Designing a minibinder for an Acetobacteraceae metal-binding protein

The target, a metal-binding protein from Acetobacteraceae or possibly one domain of it: MEGSVVPDPQAACLDICITCRDPQTGAPGEGERLFKAASRMPAPDGVTVRPLSCLANCDRGCSAALTMPRKWSVLLGRLTAPQAGDLLVYARAYAQSTNGMLMPSRRPDSLRNVVLGRVPGAAMDLP

The starting binder, 65 residues long: SNPFALMAFLASLPKSLSIKEVEEHVKRNMPEFAGKIDISRDKDGNLIVDERVGGRIRRIIVEMQ

In silico complex, binder last:
Amino acid sequence: MEGSVVPDPQAACLDICITCRDPQTGAPGEGERLFKAASRMPAPDGVTVRPLSCLANCDRGCSAALTMPRKWSVLLGRLTAPQAGDLLVYARAYAQSTNGMLMPSRRPDSLRNVVLGRVPGAAMDLP
Amino acid sequence: SNPFALMAFLASLPKSLSIKEVEEHVKRNMPEFAGKIDISRDKDGNLIVDERVGGRIRRIIVEMQ
């Protein structure tokens, strides 16, 4: 029997916006396709994948957020459904990182320019 | 006061804008942040946004492009 199904309370959350549109055409449904594609793959250790409606941005691309206590919260944009696998790779690296910051050279090639920004996460100690 | 909304807006702006032009865009399009933020750039071209929140400073980092 493979491992426990009990959620890790310290897992990183990958929240994928299901209401987002195609970044080039504006067509609806791309966010839901991204979420479905990511959900068909095994979630990486330390990552919980969740659907979310609206990340309060009006961009033309699919958005997702990575959050975990004591780490930077990171907003991703300009995503498309074919990038679901790379998004999970990014999420695993985020979960393994000390503070949630991934330099562009350490991101999957398809995701080097999708990070929109970051803000301190819950309980993150700031100067 | 949603930092993701501010990030998404700022990330949509042309990378070539001066800080003054960025501040003008914020005043016009996101007035709830006007007067509460100080904007600068780091050496890699990211916007560094220090937002005053309840007597504290929250640093928001925006990656342009």

The target's site consists of strands carrying A65, W72 to L75 and L116 to P120, with loops that contribute N57, R60, R78 and R107, among others. The binder meets it with its first helix and third strand. All structures and binding changes here are computed, and none is measured. Each round makes one or more swaps in the baseline, the best binder so far.

Problem, round 1. Binder A8, in the first helix, rests against target N57. What does A8→Q do?

Solution. It is expected to reduce affinity. The glutamine reaches target A56 and hydrogen-bonds to the backbone of N57, but those gains may not repay the cost of confining a flexible, polar side chain.

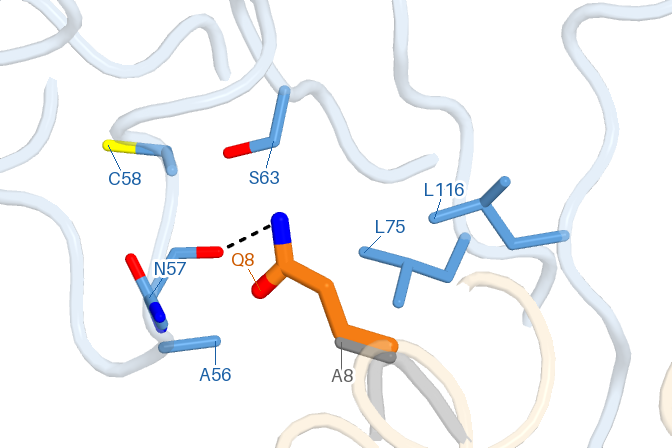
A8→Q near target A56 and N57, with the old side chain gray, the new one orange and target residues blue. Dashes in these pictures mark polar contacts in a single prediction; a bond that most other predictions lack is treated as absent in the text.

Problem, round 2. In the same helix, M7 lies against target L75, G117, R118 and V119. How does M7→I fare?

Solution. This swap is expected to enhance affinity and enters the baseline. Isoleucine trades V119 for L116 on the target, while binder F4 gains target V74 and binder R58 gains target P120. A compact, branched side chain probably seats the helix better on this nonpolar patch.

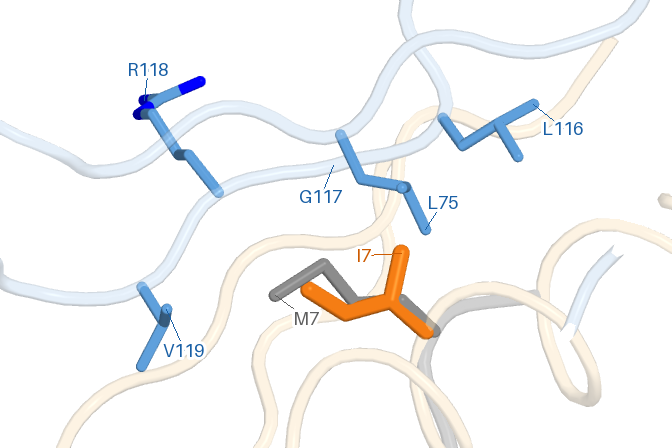
M7→I among target L75 and L116 to V119.

Problem, round 3. Binder A5 grazes target A56, I7 occupies the patch by target L75, and I60, in the third strand, touches target V119. What follows from A5→E + I7→L + I60→F?

Solution. The set is expected to reduce affinity sharply. Each new residue keeps its predecessor's partners, yet binder F4, S12 and R58 lose target V74, R60 and V119, respectively. The binder may have shifted, though no single swap can be blamed.

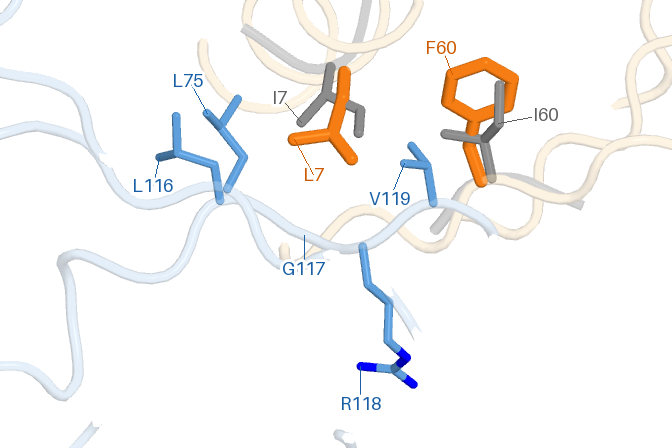
I7→L and I60→F with target L75 and L116 to V119.

Problem, round 4. Binder R56, in the third strand, only brushes target L126 and P127. Does R56→K matter?

Solution. Affinity is expected to stay about the same, so the baseline stands. Lysine keeps the charge but finds no lasting partner, and the arginine probably had little to lose.

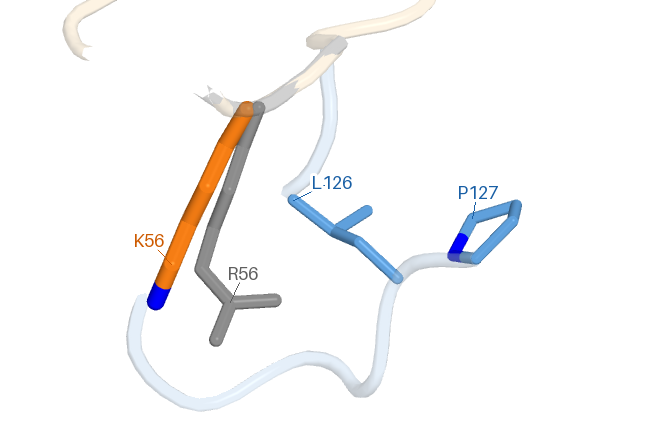
R56→K beside target L126 and P127.

Problem, round 5. What if that same arginine, at the target's tail, gives way to a shorter, mostly neutral ring through R56→H?

Solution. Again no real change in affinity is expected, and arginine stays. Histidine makes no steady contact with the target, which suggests that positive charge matters little here.

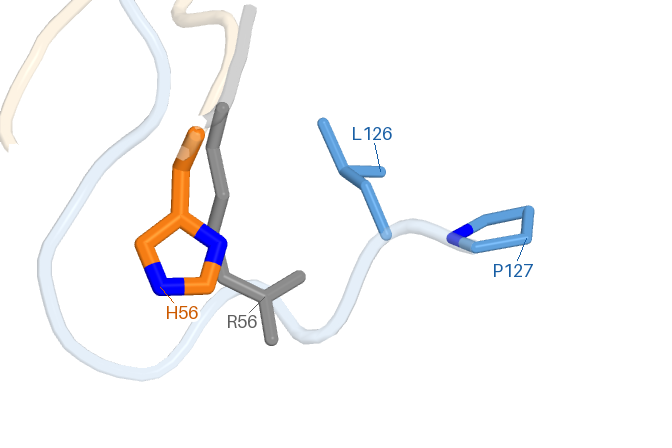
R56→H near target L126 and P127.

Problem, round 6. Binder F4 nestles among target L55, A65, S73, V74 and L75. Binder I61 touches target W72 and R118, while E63 touches target V115 and forms salt bridges to R107 and R118. What comes of F4→P + I61→F + E63→A?

Solution. Together they are expected to reduce affinity greatly. Proline scarcely reaches the target, and alanine keeps only a backbone hydrogen bond to target L116, whereas F61 preserves the old contacts. Removing the F4 ring is a plausible cause, but the effects are not separated.

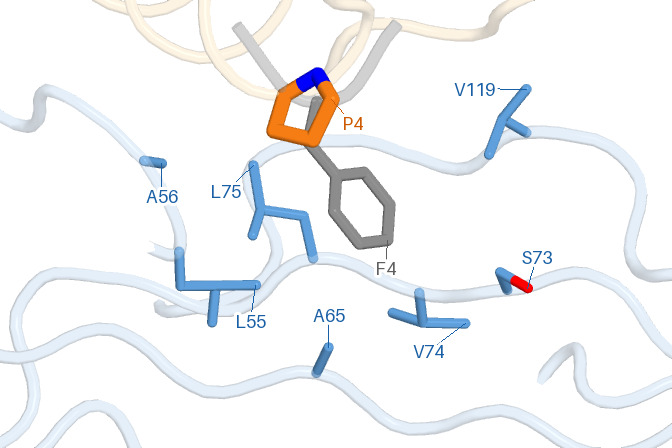
F4→P amid target L55, A65, S73, V74 and L75.

Problem, round 7. Binder F4 sits in that same pocket, I60 touches target V119, and I61 shares a backbone hydrogen bond with target R118. How about F4→W + I60→P + I61→M?

Solution. This combination is expected to reduce affinity. Tryptophan keeps most of the pocket, but P60 and M61 hardly meet the target, the bond to R118 disappears, and binder R58 loses its contacts. Proline lacks a backbone NH and may distort the strand, so tryptophan itself remains unjudged.

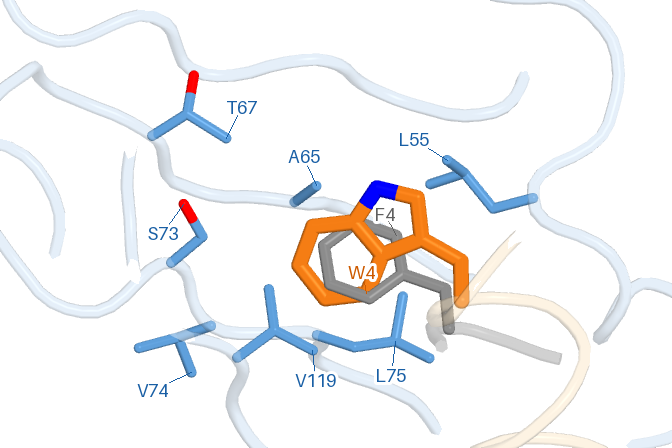
F4→W with target A65, S73, V74, L75 and V119.

Problem, round 8. The binder's last residue, Q65, leans on target R78 and N113. What does Q65→F change?

Solution. The expected affinity hardly moves, and glutamine is retained. The ring keeps R78 and loses N113, apparently gaining nothing overall on this polar rim.

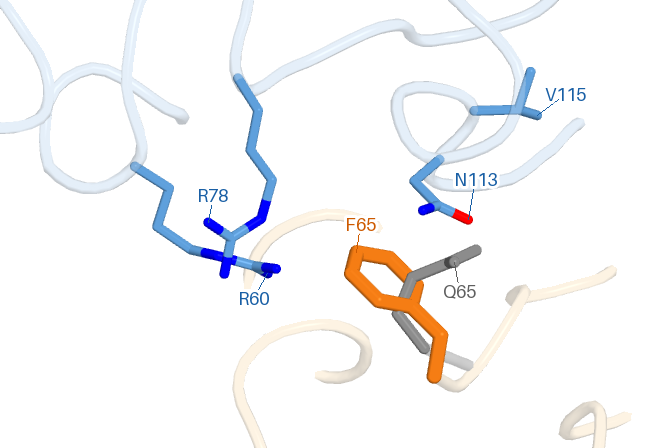
Q65→F near target R78 and N113.

Problem, round 9. Back at binder R56, which skims target L126 and P127, what happens with the nonpolar swap R56→M?

Solution. It is expected to leave affinity essentially unchanged and is not kept. Like lysine and histidine, methionine has no stable hold on the target, so this position seems peripheral.

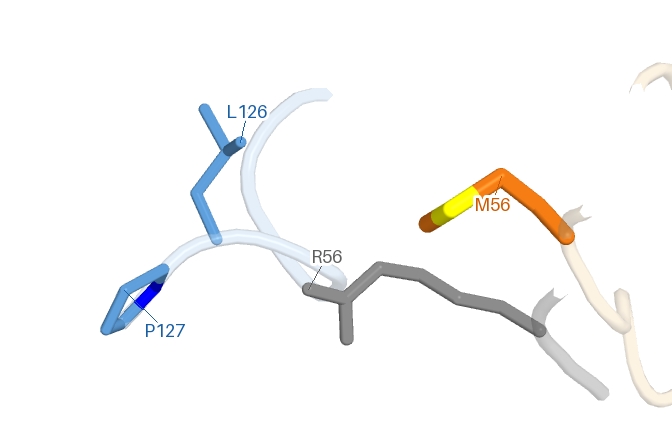
R56→M next to target L126 and P127.

Problem, round 10. Binder I7 contacts target L75, L116, G117 and R118. What is the effect of I7→Q?

Solution. The swap is expected to reduce affinity severely, although the complex cannot be modelled reliably enough to read its contacts. Burying a polar amide against the target's leucines is probably costly.

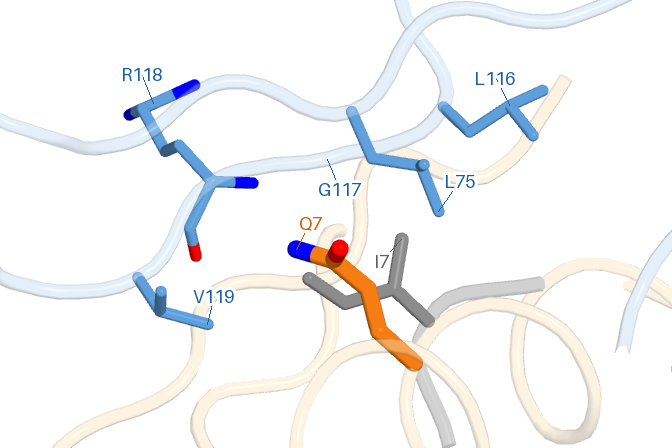
I7→Q with target L75 and L116 to V119.

Problem, round 11. One helical turn along, binder A11 touches target L116. How does the larger side chain of A11→I do?

Solution. It is expected to reduce affinity by a wide margin. Isoleucine still meets L116 and binder R59 gains target W72, but binder F4 loses target S73 and V74, and binder I7 loses target R118. The added bulk likely props the helix away from the surface.

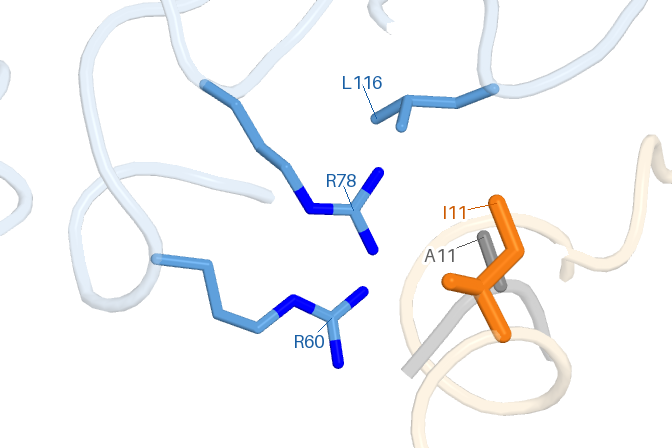
A11→I near target R60, R78 and L116.

Problem, round 12. In the third strand, binder R59 makes only glancing contact with target W72, R118, V119 and P120. What does R59→P bring?

Solution. Proline is expected to enhance affinity and joins the baseline. It settles against target P120. Its rigid ring may suit the backbone shape here, and it also removes a positive charge near target R118.

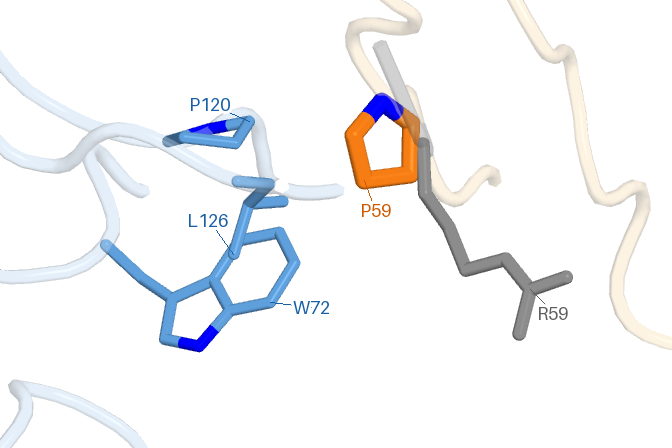
R59→P by target W72, P120 and L126.

Problem, round 13. Binder A11 still faces target L116. What about a long, unbranched side chain, A11→M?

Solution. This is expected to reduce affinity steeply. Despite a new hydrogen bond from its backbone to target R60, binder F4 and I7 lose the same contacts as in round 11. The repeated pattern points to a lack of room at position 11.

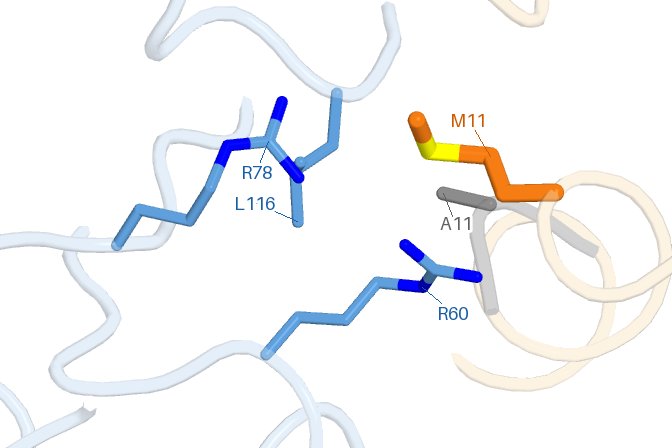
A11→M beside target R60, R78 and L116.

Problem, round 14. Binder P3 touches target V119, V53 in the second strand has no steady partner, and R58 lies on target V119 and P120. Where does P3→H + V53→K + R58→L lead?

Solution. Little difference in affinity is expected, and the baseline holds. H3 and L58 inherit the old contacts, and K53 stays clear of the target. These positions look tolerant, though opposing effects could cancel.

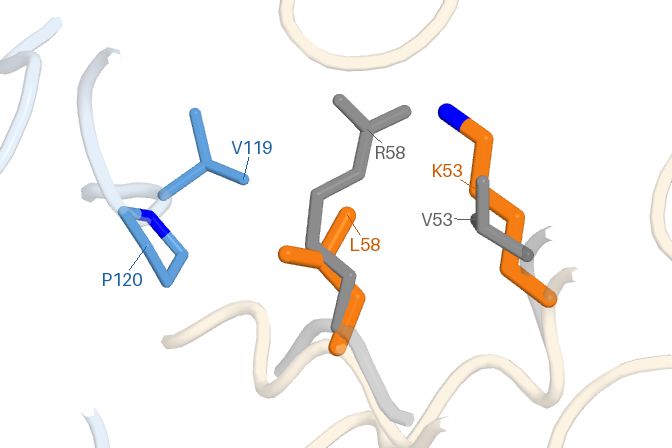
R58→L and V53→K, shown with target V119 and P120.

Problem, round 15. Binder E63 has salt bridges to target R107 and R118, touches V115 and hydrogen-bonds through its backbone to L116. What does E63→A do alone?

Solution. Affinity is expected to remain about level, and glutamate stays. Only the backbone bond survives, so the salt bridges seem to add little, perhaps because water competes for the charges. This also suggests that the other swaps drove the loss in round 6.

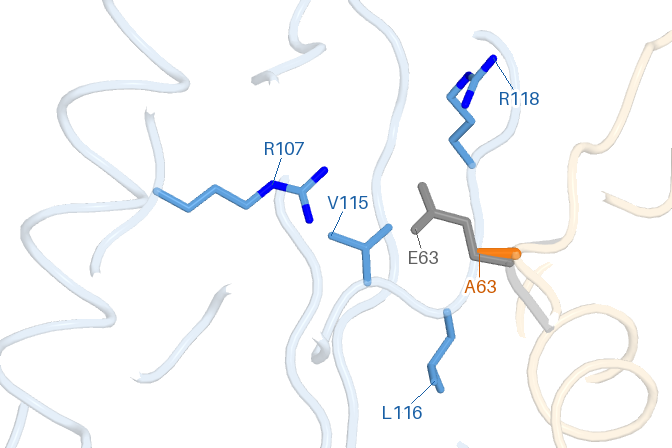
E63→A with target R107, V115, L116 and R118.

Problem, round 16. Binder F4 contacts target A65 and S73 to L75, A11 meets target L116, and P59 meets target P120. What results from F4→L + A11→S + P59→L?

Solution. The trio is expected to reduce affinity. S11 keeps L116 and L59 adds target W72, but L4 only skims target L55 and L75, and binder R58 loses target V119. An underfilled pocket at position 4 would fit round 6, though neither round isolates it.

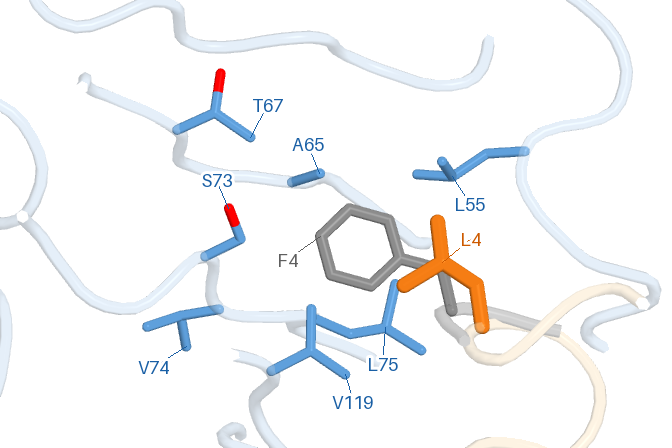
F4→L among target L55, A65, S73, V74 and L75.

Problem, round 17. Binder S12 has no steady partner, R56 grazes target D125 and L126, and I61 rests on target W72 and R118. How does S12→D + R56→L + I61→R turn out?

Solution. The set is expected to enhance affinity and becomes the baseline. D12 forms a salt bridge with target R60, while L56 has no lasting contact. R61 keeps isoleucine's contacts and backbone bond but brings like charge near target R118, which loses its salt bridge to binder E63. The D12 pairing may explain the gain, but it is not tested alone.

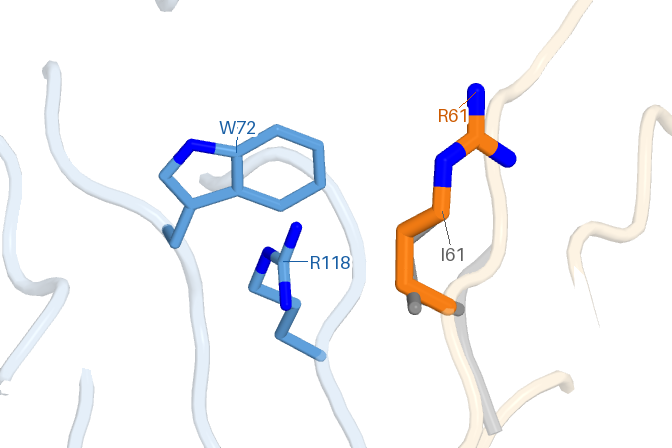
I61→R against target W72 and R118.

Problem, round 18. Binder P59 now touches target W72, P120 and L126. What does P59→Y do?

Solution. Tyrosine is expected to reduce affinity, so proline remains. Only the L126 contact persists, suggesting that a small, rigid ring fits beside W72 and P120 better than a large aromatic one.

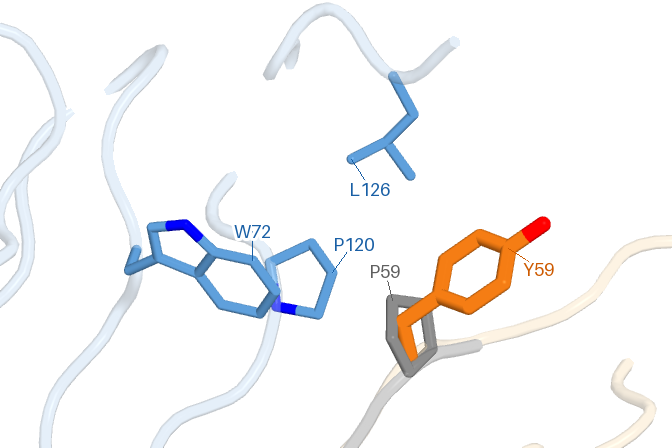
P59→Y near target W72, P120 and L126.

The best design overall is the baseline from round 17, carrying M7→I + S12→D + R56→L + R59→P + I61→R. Its interface is modelled with confidence, and its predicted affinity is far above that of the starting binder.

The final sequence: SNPFALIAFLADLPKSLSIKEVEEHVKRNMPEFAGKIDISRDKDGNLIVDERVGGLIRPIRVEMQ

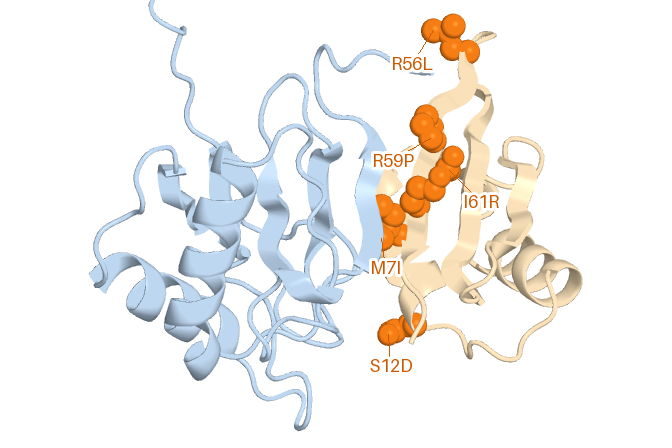
The final complex, with the target pale blue, the binder pale orange and side chains that differ from the start as orange spheres.

The predictions favor a binder whose helix lies close against the target's nonpolar strand surface. That means isoleucine at position 7 against target L75 and L116 to R118, small alanine at 11 against target L116, and probably an aromatic ring at 4 by target A65 and S73 to L75. Along the binder's strand they favor proline at 59 beside target P120, with backbone hydrogen bonds from 61 and 63 to target R118 and L116. Aspartate at 12 opposite target R60 may help, while the side chains at 56, 63 and 65 appear to matter little.

The predictions argue against glutamine at 7 or 8, bulk at 11 and tyrosine at 59. On the weaker evidence of combined swaps, they also discourage shrinking the side chain at 4 or placing proline at 60.